Designing an antibody Fv against a TrfB repressor domain

A largely helical surface that mixes glutamate, arginine and lysine with small nonpolar patches posed a problem of balance: a binder had to cover the nonpolar atoms without stranding charged groups away from water. The surface belonged to a TrfB transcriptional repressor protein domain-containing protein from Gammaproteobacteria, and the sequence used may represent just one domain.

Target sequence: MNEEYIRALVTLTRSTSEPTLCAVIEHVCYGESQEKAALKHGVKQEAVARLTTRIKKLDAQVTEISKLKK

Starting Fv: VH: EVQLVQSGGGLVKPGGSLRLSCAASGIIFLVSDMSWVRQAPGKGLEWVSVIYSTGQIYYADSVKGRFTISRDNSKNTLYLQMNSLRAEDTAVYYCARLKFRKTGTYAFDYWGQGTLVTVSS VL: DIQMTQSPSSLSASVGDRVTITCRASQSISNYLNWYQQKPGKAPKLLIYAASRLESGVPSRFSGSGSETEFTLTISSLHPDDFATYYCQQDYTYDSFTFGQGTKVEIK

Predicted complex (target, then binder):
Amino acid sequence: MNEEYIRALVTLTRSTSEPTLCAVIEHVCYGESQEKAALKHGVKQEAVARLTTRIKKLDAQVTEISKLKK
Amino acid sequence: EVQLVQSGGGLVKPGGSLRLSCAASGIIFLVSDMSWVRQAPGKGLEWVSVIYSTGQIYYADSVKGRFTISRDNSKNTLYLQMNSLRAEDTAVYYCARLKFRKTGTYAFDYWGQGTLVTVSS
Amino acid sequence: DIQMTQSPSSLSASVGDRVTITCRASQSISNYLNWYQQKPGKAPKLLIYAASRLESGVPSRFSGSGSETEFTLTISSLHPDDFATYYCQQDYTYDSFTFGQGTKVEIK
């Protein structure tokens, strides 16, 4: 997943904090560990983990929904 | 080819209002973080406000309560509503995209052409 | 509130000179420091991000260094196109993006 796609997925949900989103992008897109990304952006590693899991679920949902689009 | 095209400037009396617009093309506006930066004549750059793609908004202390940043993602347009204008708000106003870099840091990578706002009796 | 102070406020230099501009932060900001160039009547242009990373399309004679509280922009050999005003700017927090007051580089 790339950064622009993750940012787009997040717009489909309730708002999330910018620091948490930045940490998830560094983790998922740029190969940083959840712990280091969380420390860098001043958030808890658990928040990064929860949002990462949520994004993966959103991606799976979008993949299934896209099969119905004409 | 990225373009940020600004409009809405002009001359206004103290206490008046103006709305600035910044129309974006060549970027995915929905996922872009956007900001206003101003420059008083002969002076340096001053950050004014930011609106993140997440919807979070922040203002410089000098404009809090008087200015409102907003975006219309369906029109790819950024706005700045300026109320209770003062002489010290006289400046060229730039819109700019705030880009998250692979370094995990932000920078202003694209700028509009600037719009002059003059607040004078 | 993070204040950014540039030095010098202005300088005069000749084509080919090495130019050094300093930016000082009022607190530690790690590497969250950007450099911009602005010519009269034009919008600013990003040169350096993350203290030392060169923006795409920017000539390699521009370089940035420093961390924490003190940062330097260096032009190794000044070109006619480099006569401009230079600004540093911090992005340490998500809620404030403070600029330095600028350094004007003029023809000697």

Residues were numbered sequentially along each chain, without an antibody numbering scheme. Every structure and outcome described here came from computation, and no affinity was measured. In each round, substitutions were made in the best design so far, the incumbent, and the variant was compared with it.

Round 1 made heavy-chain L30I in CDR-H1, where the leucine rested against target Thr11. The variant was predicted to bind worse and was dropped. It could not be placed reliably on the target, so its contacts were unknown. Isoleucine branches closer to the backbone than leucine, which may have spoiled the fit despite their similar hydrophobicity.

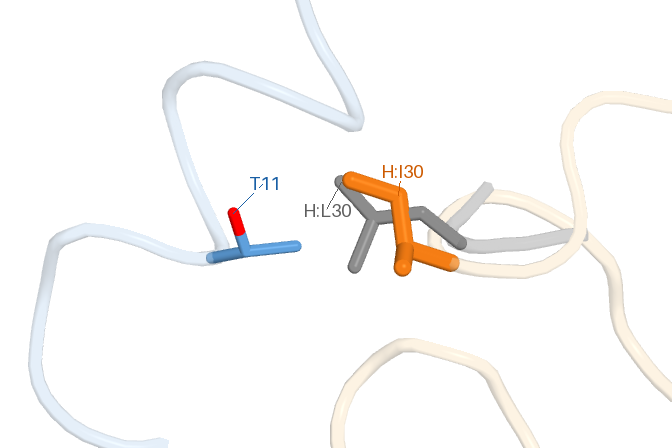
Heavy-chain L30I beside target Thr11, with the old side chain in gray, the new one in orange and the target in blue. The close-ups each come from a single predicted structure, whose polar contacts are dashed; the text counts only contacts that most of the models share.

Round 2 tested heavy-chain G104W in CDR-H3, replacing a glycine that grazed target Glu26, Lys40 and His41. The modelled interface deteriorated sharply, with no dependable binding geometry, and the starting design stayed. There was probably too little room for an indole ring, or the loop needed the backbone freedom of glycine.

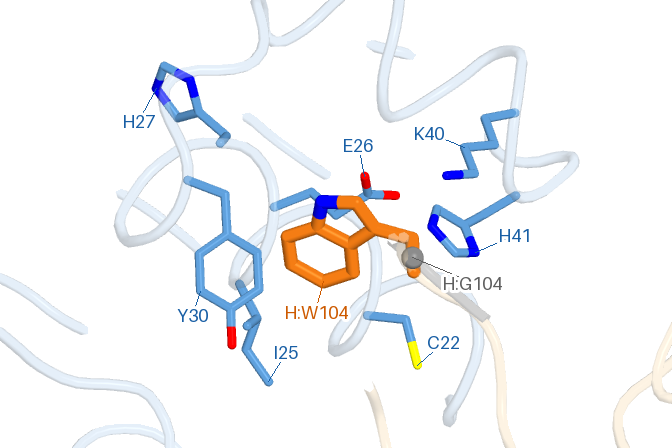
Heavy-chain G104W laid onto the earlier design's pose, near target Glu26, Lys40 and His41.

Round 3 combined heavy-chain Q56W+G104W+Y106Q. Besides the same glycine, this replaced Gln56, which hydrogen-bonded to the backbone of target Glu18, and Tyr106, which hydrogen-bonded to that glutamate and lay against target Cys22. By the model, the variant was far less likely to bind, and it was discarded without a credible pose. G104W alone had already been very damaging, so little could be learned about its companions.

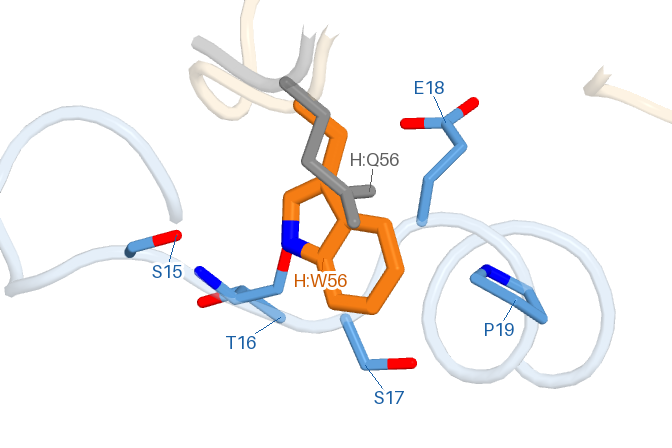
Heavy-chain Q56W alongside target Ser15 through Pro19.

In round 4, light-chain Y94S replaced a CDR-L3 tyrosine that covered target Glu18 and Pro19 and hydrogen-bonded to target His41. The substitution was predicted to destabilize the complex severely and was not kept. No trustworthy pose emerged, but serine was presumably too short either to supply the ring's packing or to carry a hydroxyl to the histidine.

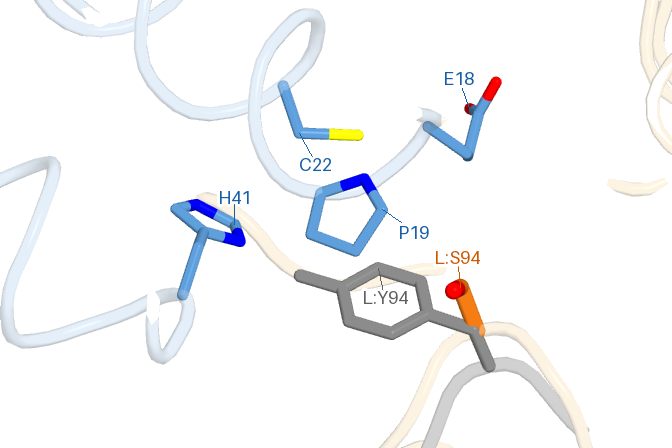
Light-chain Y94S with target Glu18, Pro19, Cys22 and His41.

Round 5 introduced heavy-chain D33Y+G104N. Asp33 in CDR-H1 formed a salt bridge with target Arg7 while sitting near the like charge of target Glu18, and Gly104 skimmed target Glu26, Lys40 and His41. Predicted binding was much worse, the placement was uncertain, and the incumbent stood. Both substitutions added bulk, and either could have crowded the interface.

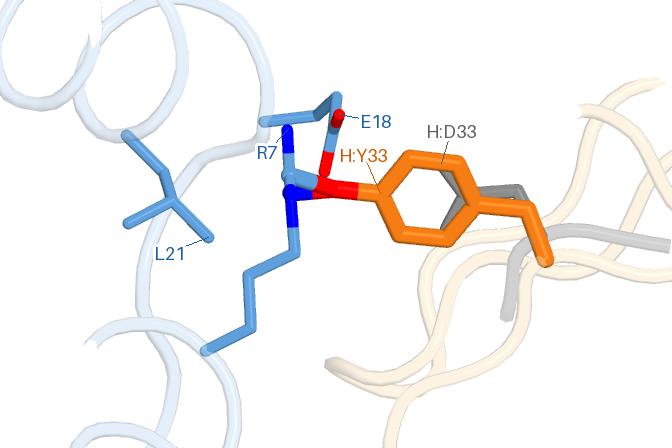
Heavy-chain D33Y near target Arg7, Glu18 and Leu21.

Round 6 made heavy-chain D33A+K102P, replacing the aspartate near target Arg7 and Glu18 and a CDR-H3 lysine that leaned on target Tyr30. The modelled interface improved, and this variant became the incumbent. Ala33 had no persistent target contact, Pro102 only brushed the tyrosine, and heavy-chain Phe100 lost its packing against target Glu26. These losses did not explain the gain, but removing a carboxylate from beside target Glu18 may have been worth more than the salt bridge.

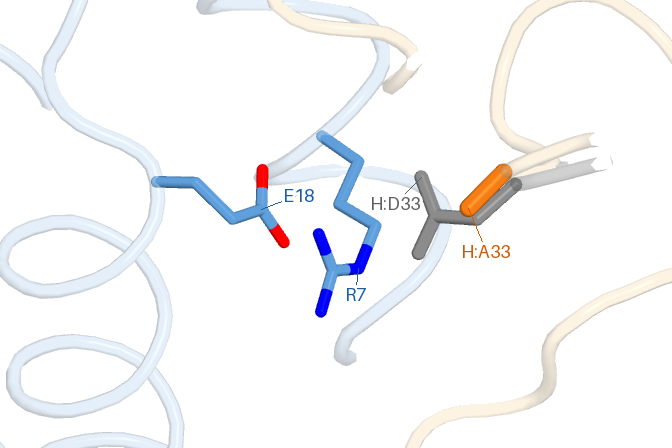
Heavy-chain D33A with target Arg7 and Glu18.

Round 7 joined heavy-chain S53Q+T54R with light-chain Y94I. In CDR-H2, Ser53 lightly touched target Arg7 and Thr11, while Thr54 met target Thr16 and hydrogen-bonded to target Glu18. The light-chain tyrosine lay against target Glu18, Pro19, Cys22 and His41, hydrogen-bonding to the histidine. The combination was predicted to destabilize the complex greatly and was rejected, its pose unresolved. Losing the tyrosine was a plausible cause, as in round 4, although the longer CDR-H2 side chains could also have interfered.

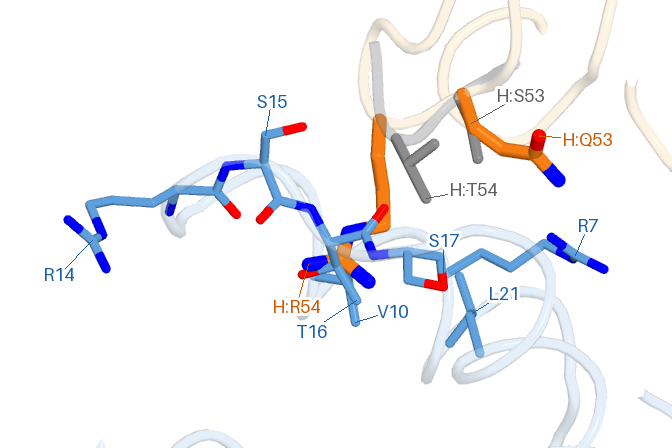
Heavy-chain S53Q+T54R laid onto the earlier design's pose, near target Arg7, Val10, Arg14 and Thr16.

Round 8 paired heavy-chain L30E with light-chain Y32F. The leucine packed against target Thr11, and the CDR-L1 tyrosine made glancing contact with target Lys40. The model found this variant much less likely to bind and gave it no reliable position, so neither substitution was retained. A charge in place of nonpolar packing may have been costly, but the effect of the lost light-chain hydroxyl could not be separated.

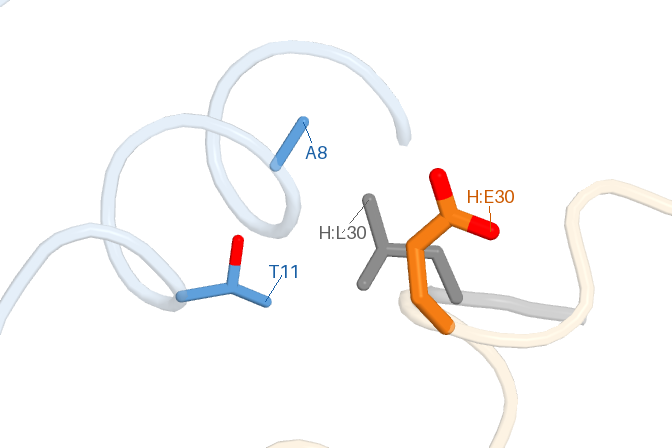
Heavy-chain L30E beside target Ala8 and Thr11.

Round 9 tried heavy-chain L30G+V31I, where Leu30 met target Thr11 and Val31 nestled against target Glu4, Arg7 and Ala8. The modelled interface deteriorated, leaving the incumbent in place. Ile31 kept the valine's partners and light-chain Tyr32 gained packing against target Lys40, but Gly30 hardly reached the threonine. Together with rounds 1 and 8, this suggested that leucine's reach and shape suited heavy-chain position 30.

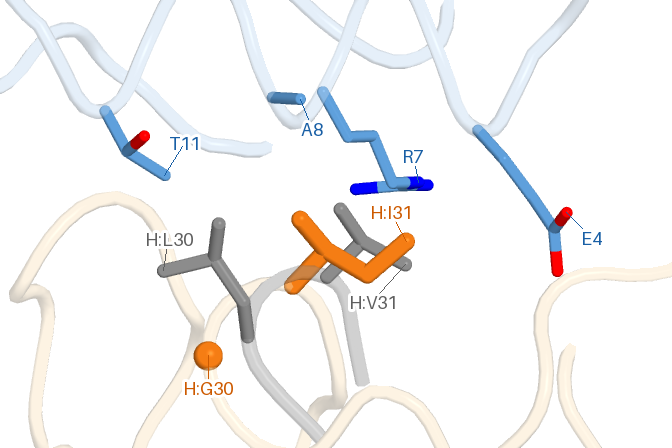
Heavy-chain L30G+V31I with target Glu4, Arg7, Ala8 and Thr11.

In round 10 the substitutions were heavy-chain Q56D+F100K+P102W. Gln56 lay along target Ser17 and Glu18, bonding to the latter's backbone. Phe100 sat among target Glu3, Cys22, Ile25, Tyr30 and His41, and Pro102 grazed target Tyr30. The variant was predicted to bind far worse and was set aside with no convincing pose. Putting a charged amine into the phenylalanine's partly nonpolar site was a likely cost, though no single substitution could be blamed.

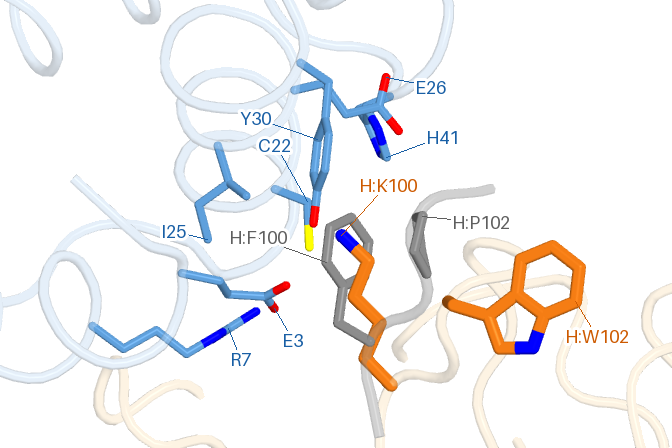
Heavy-chain F100K+P102W among target Cys22, Ile25, Tyr30 and His41.

Round 11 made heavy-chain P102K, restoring the starting residue where proline had only slight contact with target Tyr30. This was predicted to stabilize the complex and was carried forward. Lys102 again packed against the tyrosine, probably through its long methylene chain, while light-chain Tyr94 lost its packing with target Cys22. The new incumbent differed from the start only by heavy-chain D33A, which identified that substitution as the helpful part of round 6.

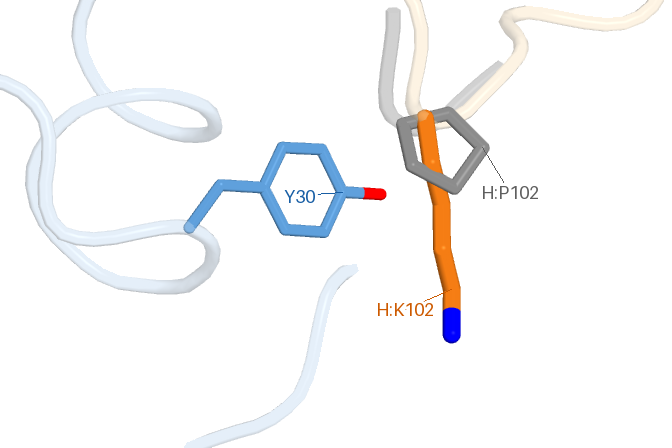
Heavy-chain P102K next to target Tyr30.

Round 12 tested heavy-chain T103W, at a CDR-H3 threonine whose backbone hydrogen-bonded to target Lys40. The variant was less likely to bind, by the model, and threonine was retained. Trp103 lost the bond and scarcely touched the lysine, although heavy-chain Tyr106 gained a hydrogen bond to target Arg7. The large ring may have shifted the loop, showing how a side chain can disturb a contact made by the backbone.

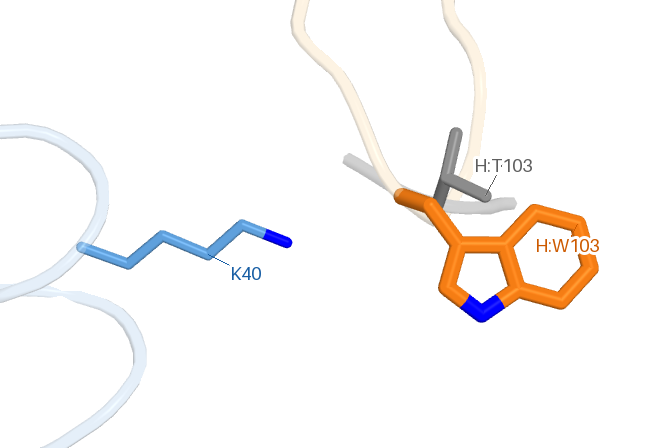
Heavy-chain T103W beside target Lys40.

Round 13 introduced heavy-chain T54N+Q56K. Thr54 packed against target Thr16 and hydrogen-bonded to its backbone, while Gln56 touched target Ser17 and bonded to the backbone of target Glu18. Predicted binding worsened, and the pair was dropped. Asn54 kept the backbone bond, but Lys56 merely brushed target Ser15. Heavy-chain Phe100 gained packing with target Glu3 and Glu26, and heavy-chain Tyr106 bonded to target Arg7. The loss of the glutamine's hold on the target backbone probably outweighed these additions, although it was not tested alone.

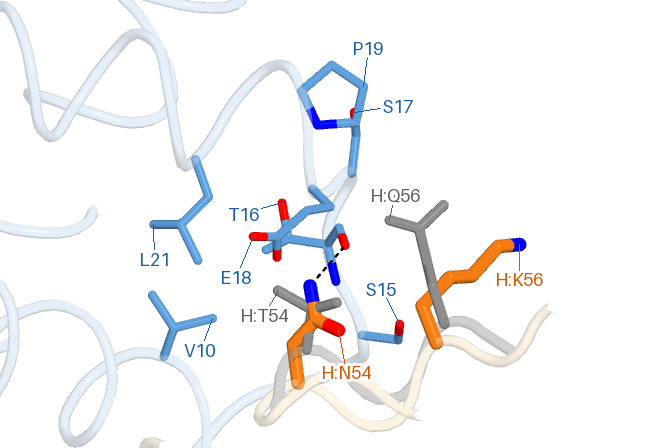
Heavy-chain T54N+Q56K along target Ser15, Thr16, Ser17 and Glu18.

In round 14, heavy-chain F100Q replaced the ring seated against target Cys22, Ile25 and His41. The modelled interface deteriorated greatly, and phenylalanine stayed. Gln100 still met target Cys22 and formed a hydrogen bond with target Arg7, but it lost the other packing. As round 10 had hinted, this site seemed to need a broad hydrophobic face that a flexible polar side chain could not replace.

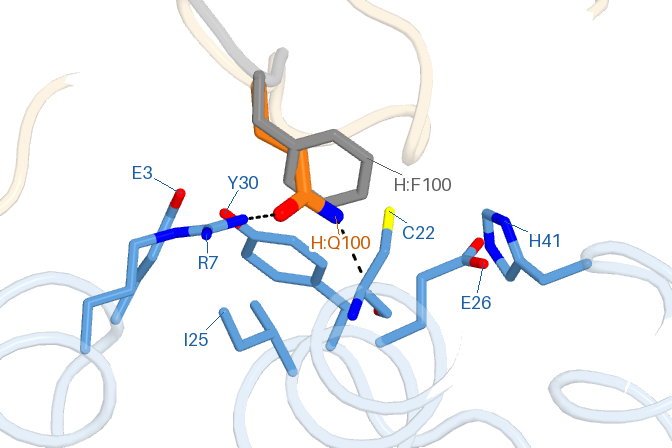
Heavy-chain F100Q with target Arg7, Cys22, Ile25 and His41.

Round 15 made heavy-chain T54A, shortening the residue that lay against target Thr16 and bonded to its backbone. Predicted binding was essentially unchanged, so the incumbent remained. Ala54 preserved the packing and used its own backbone to hydrogen-bond to target Ser15, while heavy-chain Phe100 gained contact with target Glu26. The hydroxyl at heavy-chain position 54 therefore appeared dispensable.

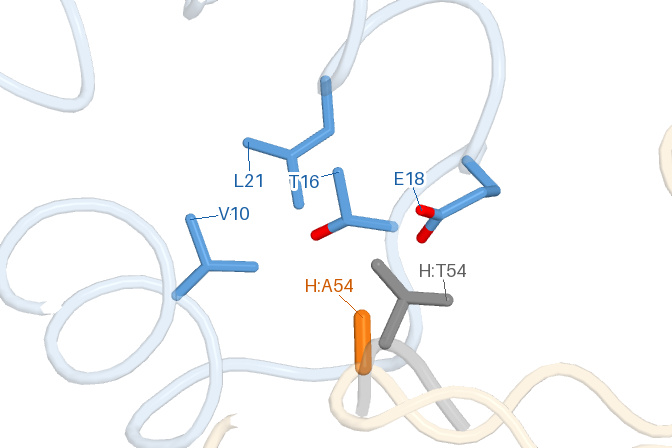
Heavy-chain T54A near target Val10, Thr16, Glu18 and Leu21.

Round 16 combined heavy-chain Y52E+T103S. Tyr52 in CDR-H2 rested on target Glu18, and the Thr103 backbone bonded to target Lys40. The pair was predicted to destabilize the complex strongly and was rejected. Without a dependable pose the cause stayed uncertain, but exchanging an aromatic ring for a carboxylate beside the target's glutamate probably turned packing into repulsion.

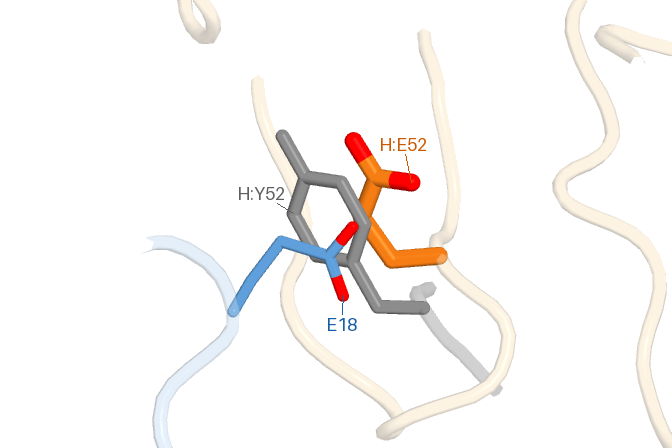
Heavy-chain Y52E beside target Glu18.

Round 17 tried heavy-chain A33S+T54A+Y106F. Ala33 had no steady partner, Thr54 packed against target Thr16 and bonded to its backbone, and Tyr106 hydrogen-bonded to target Glu18 while touching target Cys22. The variant was predicted to bind better and became the incumbent. Ser33 grazed target Arg7 and Glu18, Ala54 stayed against target Thr16, and Phe106 packed against target Glu18 and Cys22. Heavy-chain Ser53 also gained a hydrogen bond to target Arg7. Since T54A alone had been neutral, the gain plausibly involved A33S, Y106F or the combination, perhaps through the altered ring packing and the new bond.

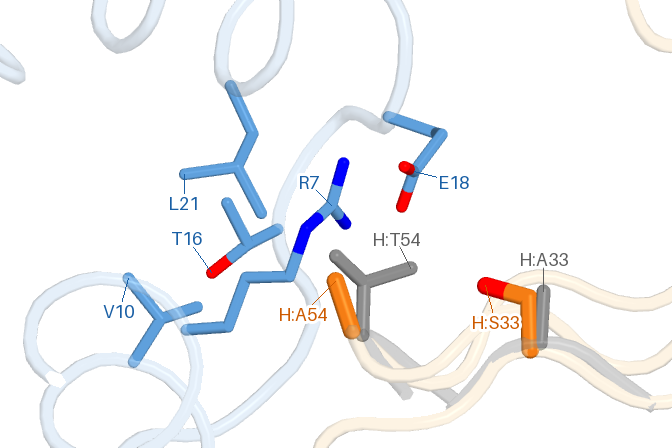
Heavy-chain A33S+T54A with target Arg7, Thr16 and Glu18.

The round 17 design was the best overall, differing from the start by heavy-chain D33S+T54A+Y106F. It was predicted to bind far better than the starting Fv, with moderate confidence in its modelled interface.

Final Fv: VH: EVQLVQSGGGLVKPGGSLRLSCAASGIIFLVSSMSWVRQAPGKGLEWVSVIYSAGQIYYADSVKGRFTISRDNSKNTLYLQMNSLRAEDTAVYYCARLKFRKTGTFAFDYWGQGTLVTVSS VL: DIQMTQSPSSLSASVGDRVTITCRASQSISNYLNWYQQKPGKAPKLLIYAASRLESGVPSRFSGSGSETEFTLTISSLHPDDFATYYCQQDYTYDSFTFGQGTKVEIK

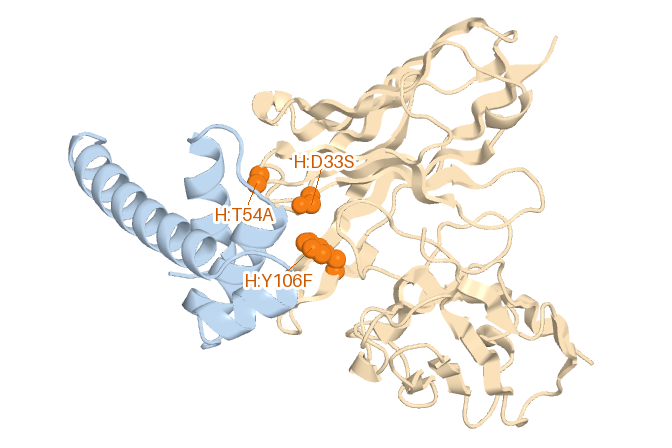
The whole final complex, with the target in pale blue, the binder in pale orange and the side chains of heavy-chain D33S+T54A+Y106F as orange spheres.

The predictions favored an interface carried by aromatic side chains. The clearest cases were heavy-chain Phe100 against target Cys22, Ile25 and His41, and light-chain Tyr94 across target Glu18 and Pro19 with a hydrogen bond to target His41. Heavy-chain Tyr52 and Phe106 added rings around target Glu18, although those positions were changed only in combinations. Near that glutamate, the model preferred a small neutral residue, alanine or serine, at heavy-chain position 33, even at the price of a salt bridge.

Around this core, the predictions favored heavy-chain Leu30 against target Thr11, heavy-chain Lys102 against target Tyr30, and a CDR-H3 that kept Thr103 and Gly104. They less directly supported heavy-chain Gln56 as a partner for the target backbone, while heavy-chain position 54 accepted threonine or alanine. The changes to avoid, by the model, were bulk at heavy-chain positions 103 and 104, polar replacements for the central rings, and acidic side chains close to target Glu18.